# Tuning a nanobody against a thioredoxin family protein

The target is a thioredoxin family protein from Peptococcus simiae.

Target sequence: METVAFSEDYLEGTVLLFFAGEDCGLCNGMRMKTERVLADRDLRLMEVDLAAVPQLRGTFGVFSFPTLLLLQDGRELVRTAGFFDFGPLEKTLDALGL

Starting nanobody, numbered sequentially: QVQLVESGGGLVQAGGSLRLSCTASGRTSGINSMAWFRQAPGKEREFLATVNWNTGITYYMDSVKGRFTISRDKGKNTVYLQMDSLKPEDTAVYYCTATEIRRGIKTYWGQGTQVTVSS

Here is the predicted structure of the unmutated complex.
Amino acid sequence: METVAFSEDYLEGTVLLFFAGEDCGLCNGMRMKTERVLADRDLRLMEVDLAAVPQLRGTFGVFSFPTLLLLQDGRELVRTAGFFDFGPLEKTLDALGL
Amino acid sequence: QVQLVESGGGLVQAGGSLRLSCTASGRTSGINSMAWFRQAPGKEREFLATVNWNTGITYYMDSVKGRFTISRDKGKNTVYLQMDSLKPEDTAVYYCTATEIRRGIKTYWGQGTQVTVSS
């Protein structure tokens, strides 16, 4: 999973954003599970470094960790937080042909 | 493409209050959130608070929570920072930001406004 400090990255198309915080015991496990569950999909998976770009907490409304967001052309389609529920995510990805 | 103009800075005594304003102009339709940062001399820039432009939901750093209030007026393309119970350590240049989502994420910065809190 690529970690990025967003300032001018492109969100064109479909992207999955992973958000982790400091002192987040669940984050490493969910990061690894996300990569594993979605390994065979044609999908960009990116981790947002909120320490570098803290203003994005307001932009995406991310206030708990870990959080996973599916975006299409900047529009949120799916959100899951804590112990991730991949069911709605995979259903949406199937519907998009991804 | 988005210009930000801060106002409302100045000199205030400890315990006092000050309200900062920041107005966005240009291509503002893509703004998703606005935020306030500050930078004291010789220190790293510090994030203070942010507001989601559409929902109005706010987030504050612990250092200012309870003393500072961020708010927005969508009709005026303006974000505010109400600062109460000011302390000398609040002395800094305060910066407004706007974050746009279109094909990517871009954060625009104002030029800053000086706030000086005397003891």
């Amino acid at each position: 999973m690529e970690t990025v400090a967003f300032s001018e990255d492109y969100l064109e198309g479909t992207v999955l954003l992973f958000f982790a915080g400091e002192d987040c015991g669940l984050c490493n496990g969910m990061r690894m599970k996300t990569e594993r569950v979605l390994a065979d999909r044609d999908l960009r998976l990116m981790e947002v470094d909120l320490a570098a770009v803290p203003q994005l907490r307001g932009t995406f409304g991310v206030f708990s960790f870990p959080t996973l967001l599916l975006l299409q052309d900047g529009r949120e389609l799916v959100r899951t937080a804590g112990f991730f529920d991949f069911g709605p995510l995979e259903k949406t990805l199937d519907a998009l042909g991804l | 493409q988005v210009q930000l103009v801060e106002s409302g800075g100045g000199l205030v005594q400890a315990g006092g209050s000050l309200r900062l304003s920041c107005t966005a102009s240009g291509r503002t339709s893509g703004i998703n959130s606005m935020a306030w940062f500050r930078q004291a001399p010789g220190k790293e820039r510090e994030f203070l608070a942010t507001v989601n432009w559409n929902t109005g939901i706010t987030y504050y750093m612990d250092s200012v929570k309870g003393r500072f209030t961020i708010s927005r007026d969508k009709g005026k393309n303006t974000v505010y920072l109400q600062m109460d119970s000011l302390k000398p350590e609040d002395t800094a240049v305060y910066y407004c930001t706007a974050t746009e989502i279109r094909r990517g994420i871009k954060t625009y910065w104002g030029q800053g406004t000086q706030v000086t809190v005397s003891s």

All structures and mutation effects here are computed predictions, not measurements.

## Step 1: I105L

With I105L, binding is expected to stay about level with the starting design. In the binder's CDR3 loop, leucine keeps isoleucine's contacts with target F6, L11 and L56 and its backbone hydrogen bond to target E8. It trades target F60 for packing on E8, while binder R103 loses its backbone bonds to target L11 and E12. Either side chain seems to suit this greasy patch, and I105 stays.

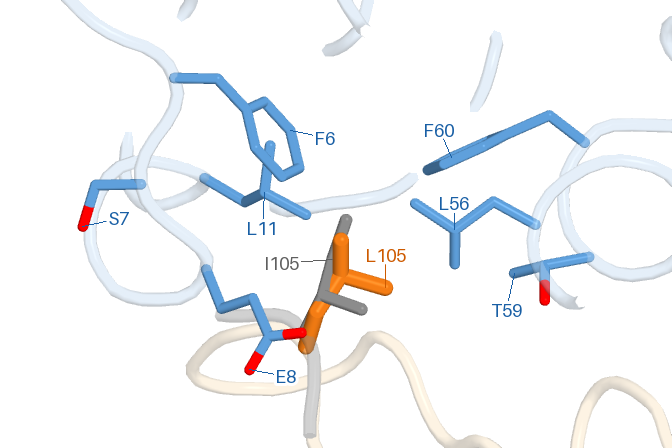
I105L near target F6, E8, L11, L56 and F60, with the old side chain gray, the new one orange and target residues blue. Each close-up shows one of several predicted models, with close polar atoms joined by dashes; a bond that most other predictions lack is treated as absent in the text.

## Step 2: I101F and K106V

Together, I101F and K106V sharply weaken predicted binding. Before, binder I101 rests on target T59, F60 and G74, and binder K106 forms a salt bridge with target E8. The variant has no reliable modelled pose, so added bulk and lost charge are only suspects. Both mutations are dropped.

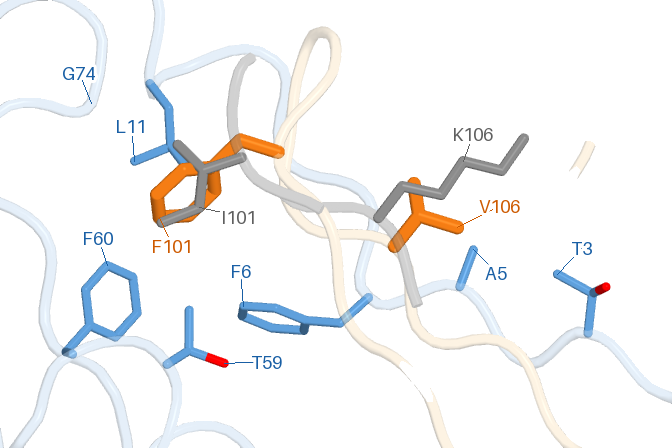
I101F and K106V with target F6, L11, T59, F60 and G74.

## Step 3: I57E and I101L

The pairing of I57E and I101L is predicted to be strongly affinity-enhancing. Glutamate in CDR2 still touches target F63, and leucine keeps target T59, F60 and G74. Elsewhere, binder F47 and T50 settle against target Q55, while binder T107 loses its hydrogen bond there. The interface may seat better, but neither mutation can be credited alone. This becomes the running best.

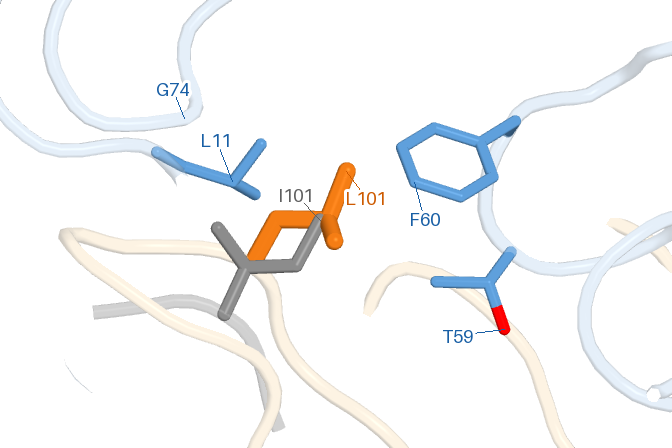
I101L beside target L11, T59, F60 and G74.

## Step 4: G104D

For G104D, predicted affinity declines. Glycine in CDR3 makes a backbone hydrogen bond to target E8, whereas aspartate only grazes target E8, D9 and L11. Losing that bond and bringing a negative charge near an acidic loop may both cost something in this setting. G104 stays.

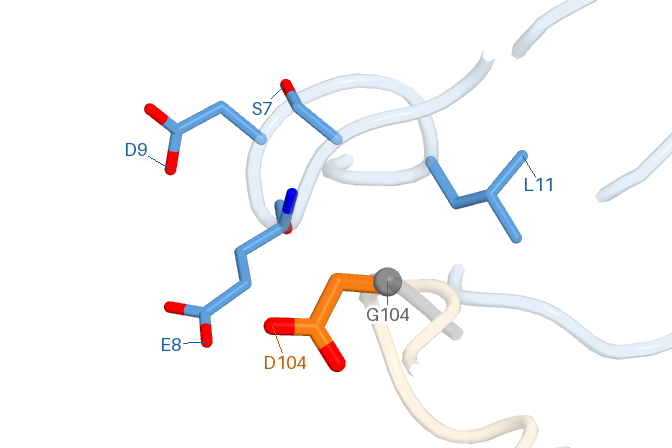
G104D beside target E8, D9 and L11.

## Step 5: T107F

Swap in T107F and the nanobody is modelled as a weaker binder. Threonine in CDR3 has no consistent contact in the running best, and phenylalanine reaches target V53, Q55 and L56. However, binder T50 and N52 lose packing, so the ring may nudge CDR2 out of place. T107 stays.

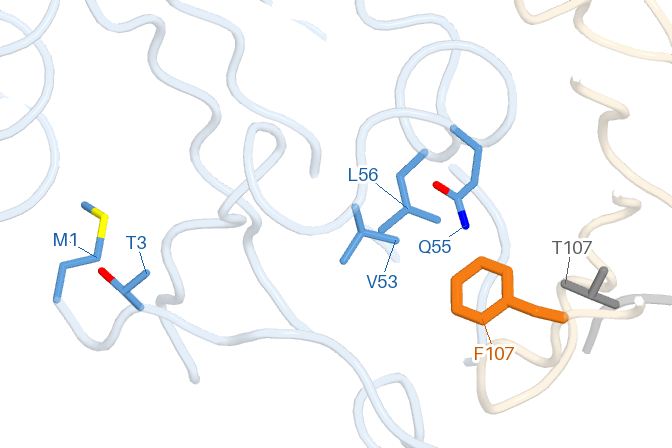
T107F near target V53, Q55 and L56.

## Step 6: N52Q

The short version for N52Q: likely worse binding. Asparagine in CDR2 hydrogen-bonds to the backbone of target G58. Glutamine keeps the packing on target G58 and F63 and adds G61, but loses the bond, perhaps because its amide sits too far out. N52 stays.

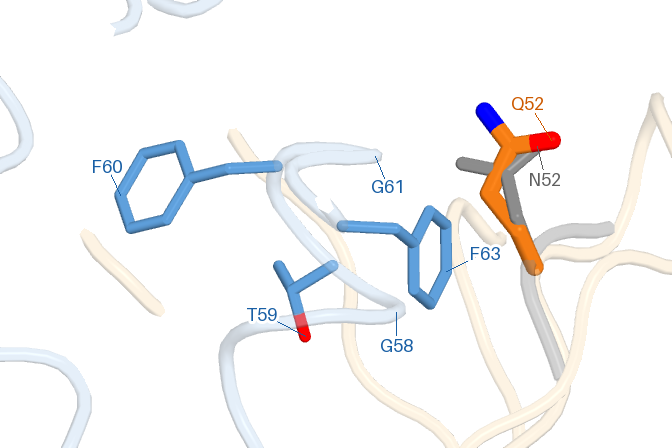
N52Q beside target G58, G61 and F63.

## Step 7: R102G

With R102G, binding is expected to increase. Arginine and glycine make the same backbone hydrogen bond to target G74, so the contacts do not explain the gain. Glycine may let CDR3 bend more comfortably. R102G joins the running best.

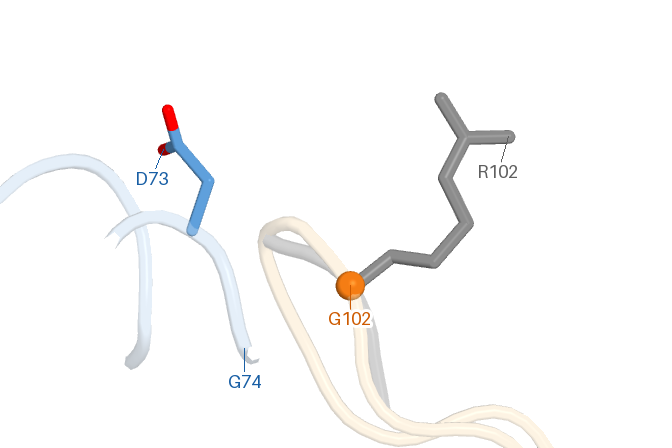
R102G next to target D73 and G74.

## Step 8: L101N

L101N greatly weakens predicted binding. Leucine packs against target T59, F60 and G74. Asparagine keeps F60 and hydrogen-bonds to the G74 backbone, but gives up the other packing. A polar bond appears to be a poor substitute for hydrophobic cover here, and L101 stays.

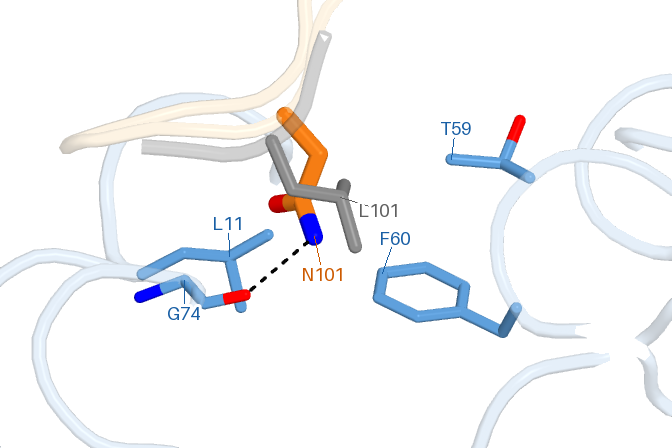
L101N among target T59, F60 and G74.

## Step 9: N32L and Y59L

N32L with Y59L is computed to be strongly affinity-reducing. Binder position 32, in CDR1, still touches target T59, and position 59, in CDR2, still meets target R57 and F63. Binder F47 and T50 slip off target Q55. Losing the flat aromatic ring could matter, though the two effects cannot be separated. Neither mutation is kept.

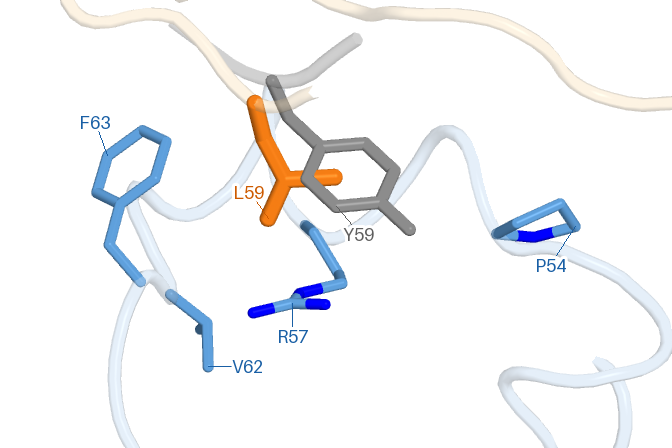
Y59L near target P54, R57 and F63.

## Step 10: Y59F

For Y59F, predicted affinity holds about steady. Phenylalanine retains tyrosine's contacts with target R57 and F63 and also touches target P54. The hydroxyl therefore looks dispensable when the ring remains. The running best keeps Y59.

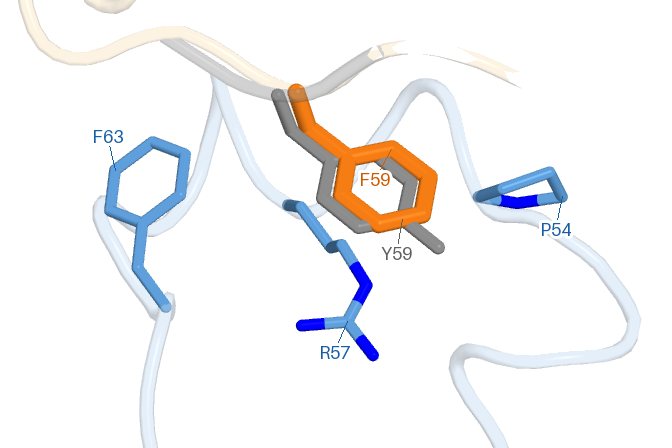
Y59F alongside target P54, R57 and F63.

## Step 11: N52V and L101I

Swap in N52V and L101I and the design is expected to be a much weaker binder. Valine still packs on target G58 and F63, but its side chain cannot hydrogen-bond to the G58 backbone. Isoleucine touches the same residues as leucine. The missing bond echoes step 6, although undoing I101L may also contribute. Both are discarded.

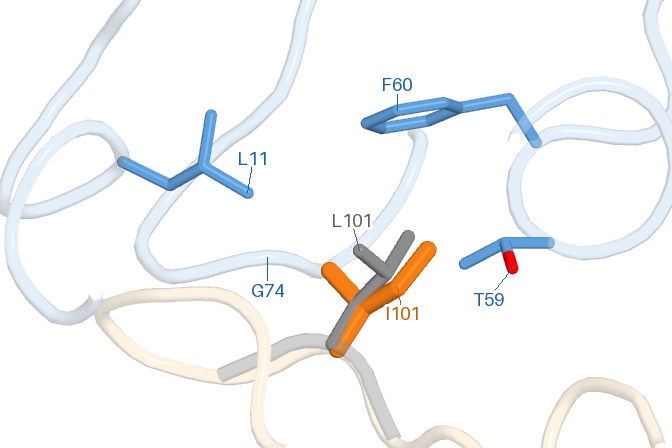
L101I beside target T59, F60 and G74.

## Step 12: L101K and I105V

The short version for L101K with I105V: likely far worse binding. Lysine keeps target T59 and F60, reaches L11 and hydrogen-bonds to the G74 backbone. Valine keeps target F6, L56 and F60 and adds L11. A charge in these greasy surroundings may be costly, as may the smaller valine. Neither is carried forward.

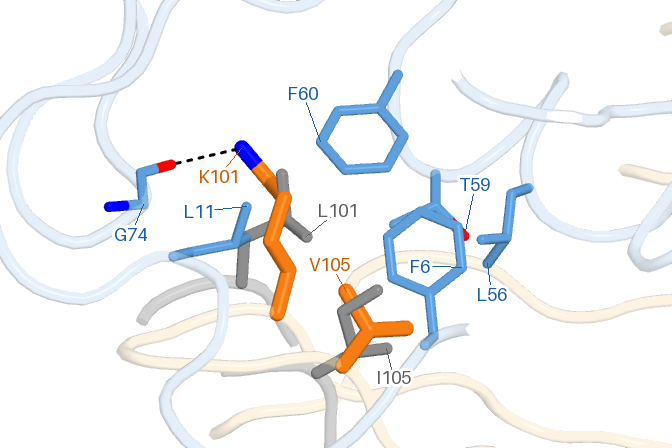
L101K and I105V among target F6, L11, L56, T59, F60 and G74.

## Step 13: N52D and G102F

With N52D and G102F, binding is expected to fall steeply. Aspartate still packs on target G58 and F63 but loses the hydrogen bond to G58, plausibly because it lacks asparagine's donor group. Phenylalanine preserves the backbone bond to target G74 without adding packing, and may stiffen CDR3. Either could be responsible, and both are dropped.

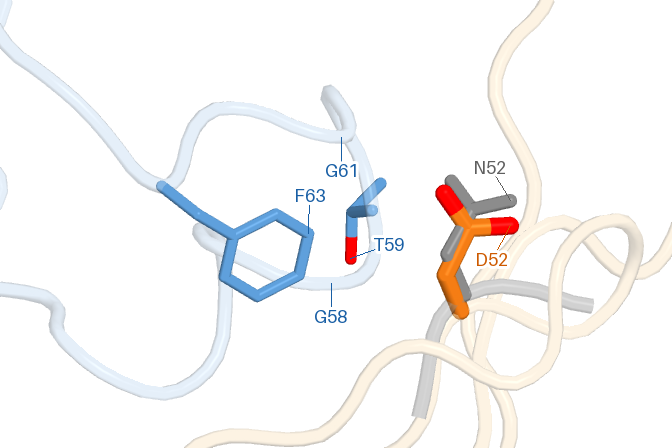
N52D near target G58 and F63.

## Step 14: T99D and G104D

T99D and G104D together strengthen predicted binding. In CDR3, D99 adds a hydrogen bond to target T59, which threonine only packs against. D104 gives up glycine's backbone bond to target E8 and rests on target D9, while binder I105 picks up a backbone bond to E8.

G104D alone scores as a setback in step 4, so the new bond to T59 may outweigh its cost, or the glycine now at binder position 102 may help accommodate it. Both mutations enter the running best.

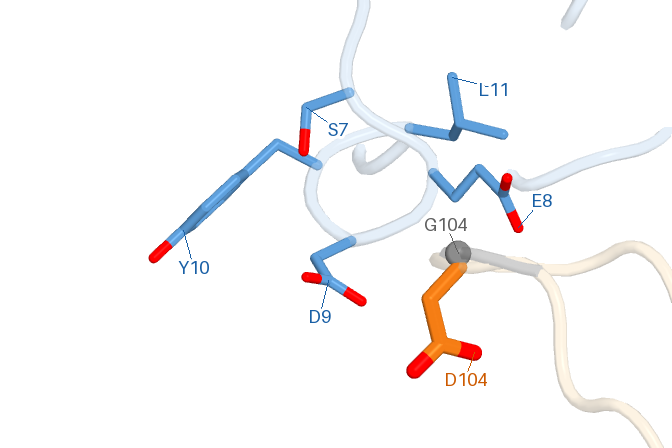
G104D along target E8, D9 and L11.

## Step 15: R103Y

R103Y is predicted to be strongly affinity-reducing. Arginine in CDR3 forms backbone hydrogen bonds with target L11 and E12 and a salt bridge with target D73. With tyrosine the pose shifts, and the residue meets target R57 and F63 instead. Arginine probably anchors the loop to this acidic region, and it stays.

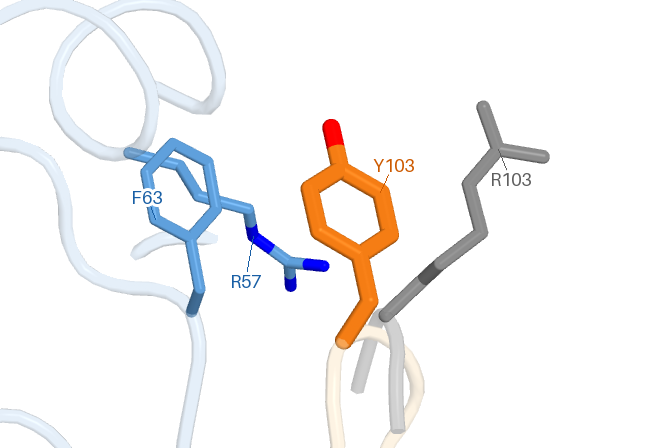
R103Y with target R57 and F63, the old binder laid onto the new pose.

## Step 16: Y59D and L101I

For Y59D with L101I, predicted affinity drops sharply. Aspartate still touches target R57 and F63 and gains a salt bridge to R57, while isoleucine trades target L71 for T59. Binder R103 loses its salt bridge to target D73. The new charge pair seemingly cannot offset the lost ring, the altered fit at position 101, or both. Neither mutation is kept.

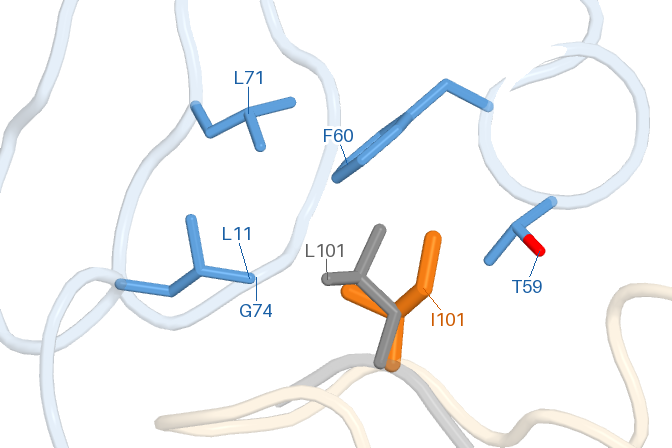
L101I among target T59, F60, L71 and G74.

## Step 17: N32D and Y59S

Swap in N32D and Y59S and the nanobody is modelled as a weaker binder. Asparagine packs on target T59, whereas aspartate only brushes target G58 and T59. Serine still meets target R57 and F63, with less surface than tyrosine, and the salt bridge from binder R103 disappears again. The blame cannot be divided, and both are dropped.

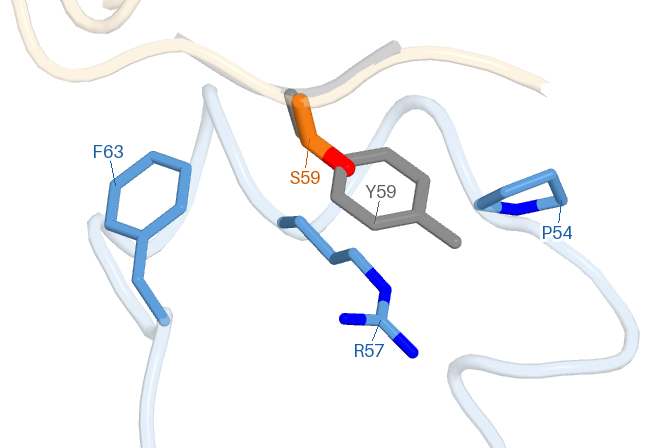
Y59S near target P54, R57 and F63.

## The final design

The overall best comes from step 14. It carries I57E, T99D, I101L, R102G and G104D, has a confidently modelled interface, and is predicted to bind far better than the start.

Final sequence: QVQLVESGGGLVQAGGSLRLSCTASGRTSGINSMAWFRQAPGKEREFLATVNWNTGETYYMDSVKGRFTISRDKGKNTVYLQMDSLKPEDTAVYYCTADELGRDIKTYWGQGTQVTVSS

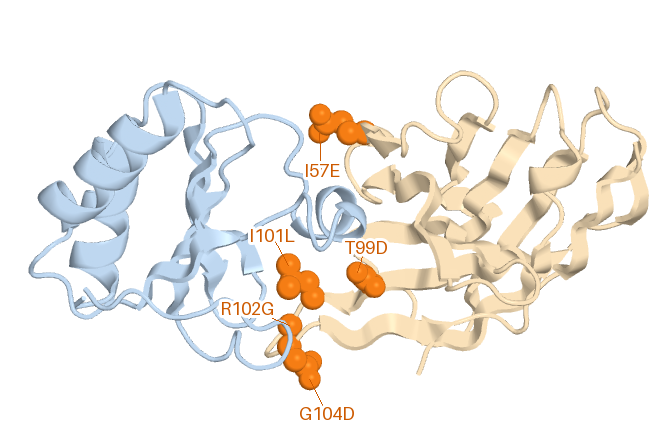
The final complex, with the target pale blue, the binder pale orange and the side chains that differ from the start as orange spheres.

## What this target wants from a binder

The predictions favor a binder that covers the target's helix from P54 to F60 and grips the neighboring loops. Around target F60, that means aliphatic side chains: leucine at binder position 101, and isoleucine or leucine at 105. Binder F47 and T50 support the helix at target Q55.

In CDR2, they favor asparagine at 52, bonded to the target G58 backbone, and an aromatic ring at 59 against target R57 and F63, though the ring is only ever removed alongside another mutation. In CDR3, they favor glycine at 102 and arginine at 103, facing target D73. E57, D99 and D104 belong to the best design, but their gains come only in pairs.

The changes to avoid, by these predictions, are a polar residue at binder position 101, a bulky ring at 103 or 107, and anything at 52 that loses the hydrogen bond.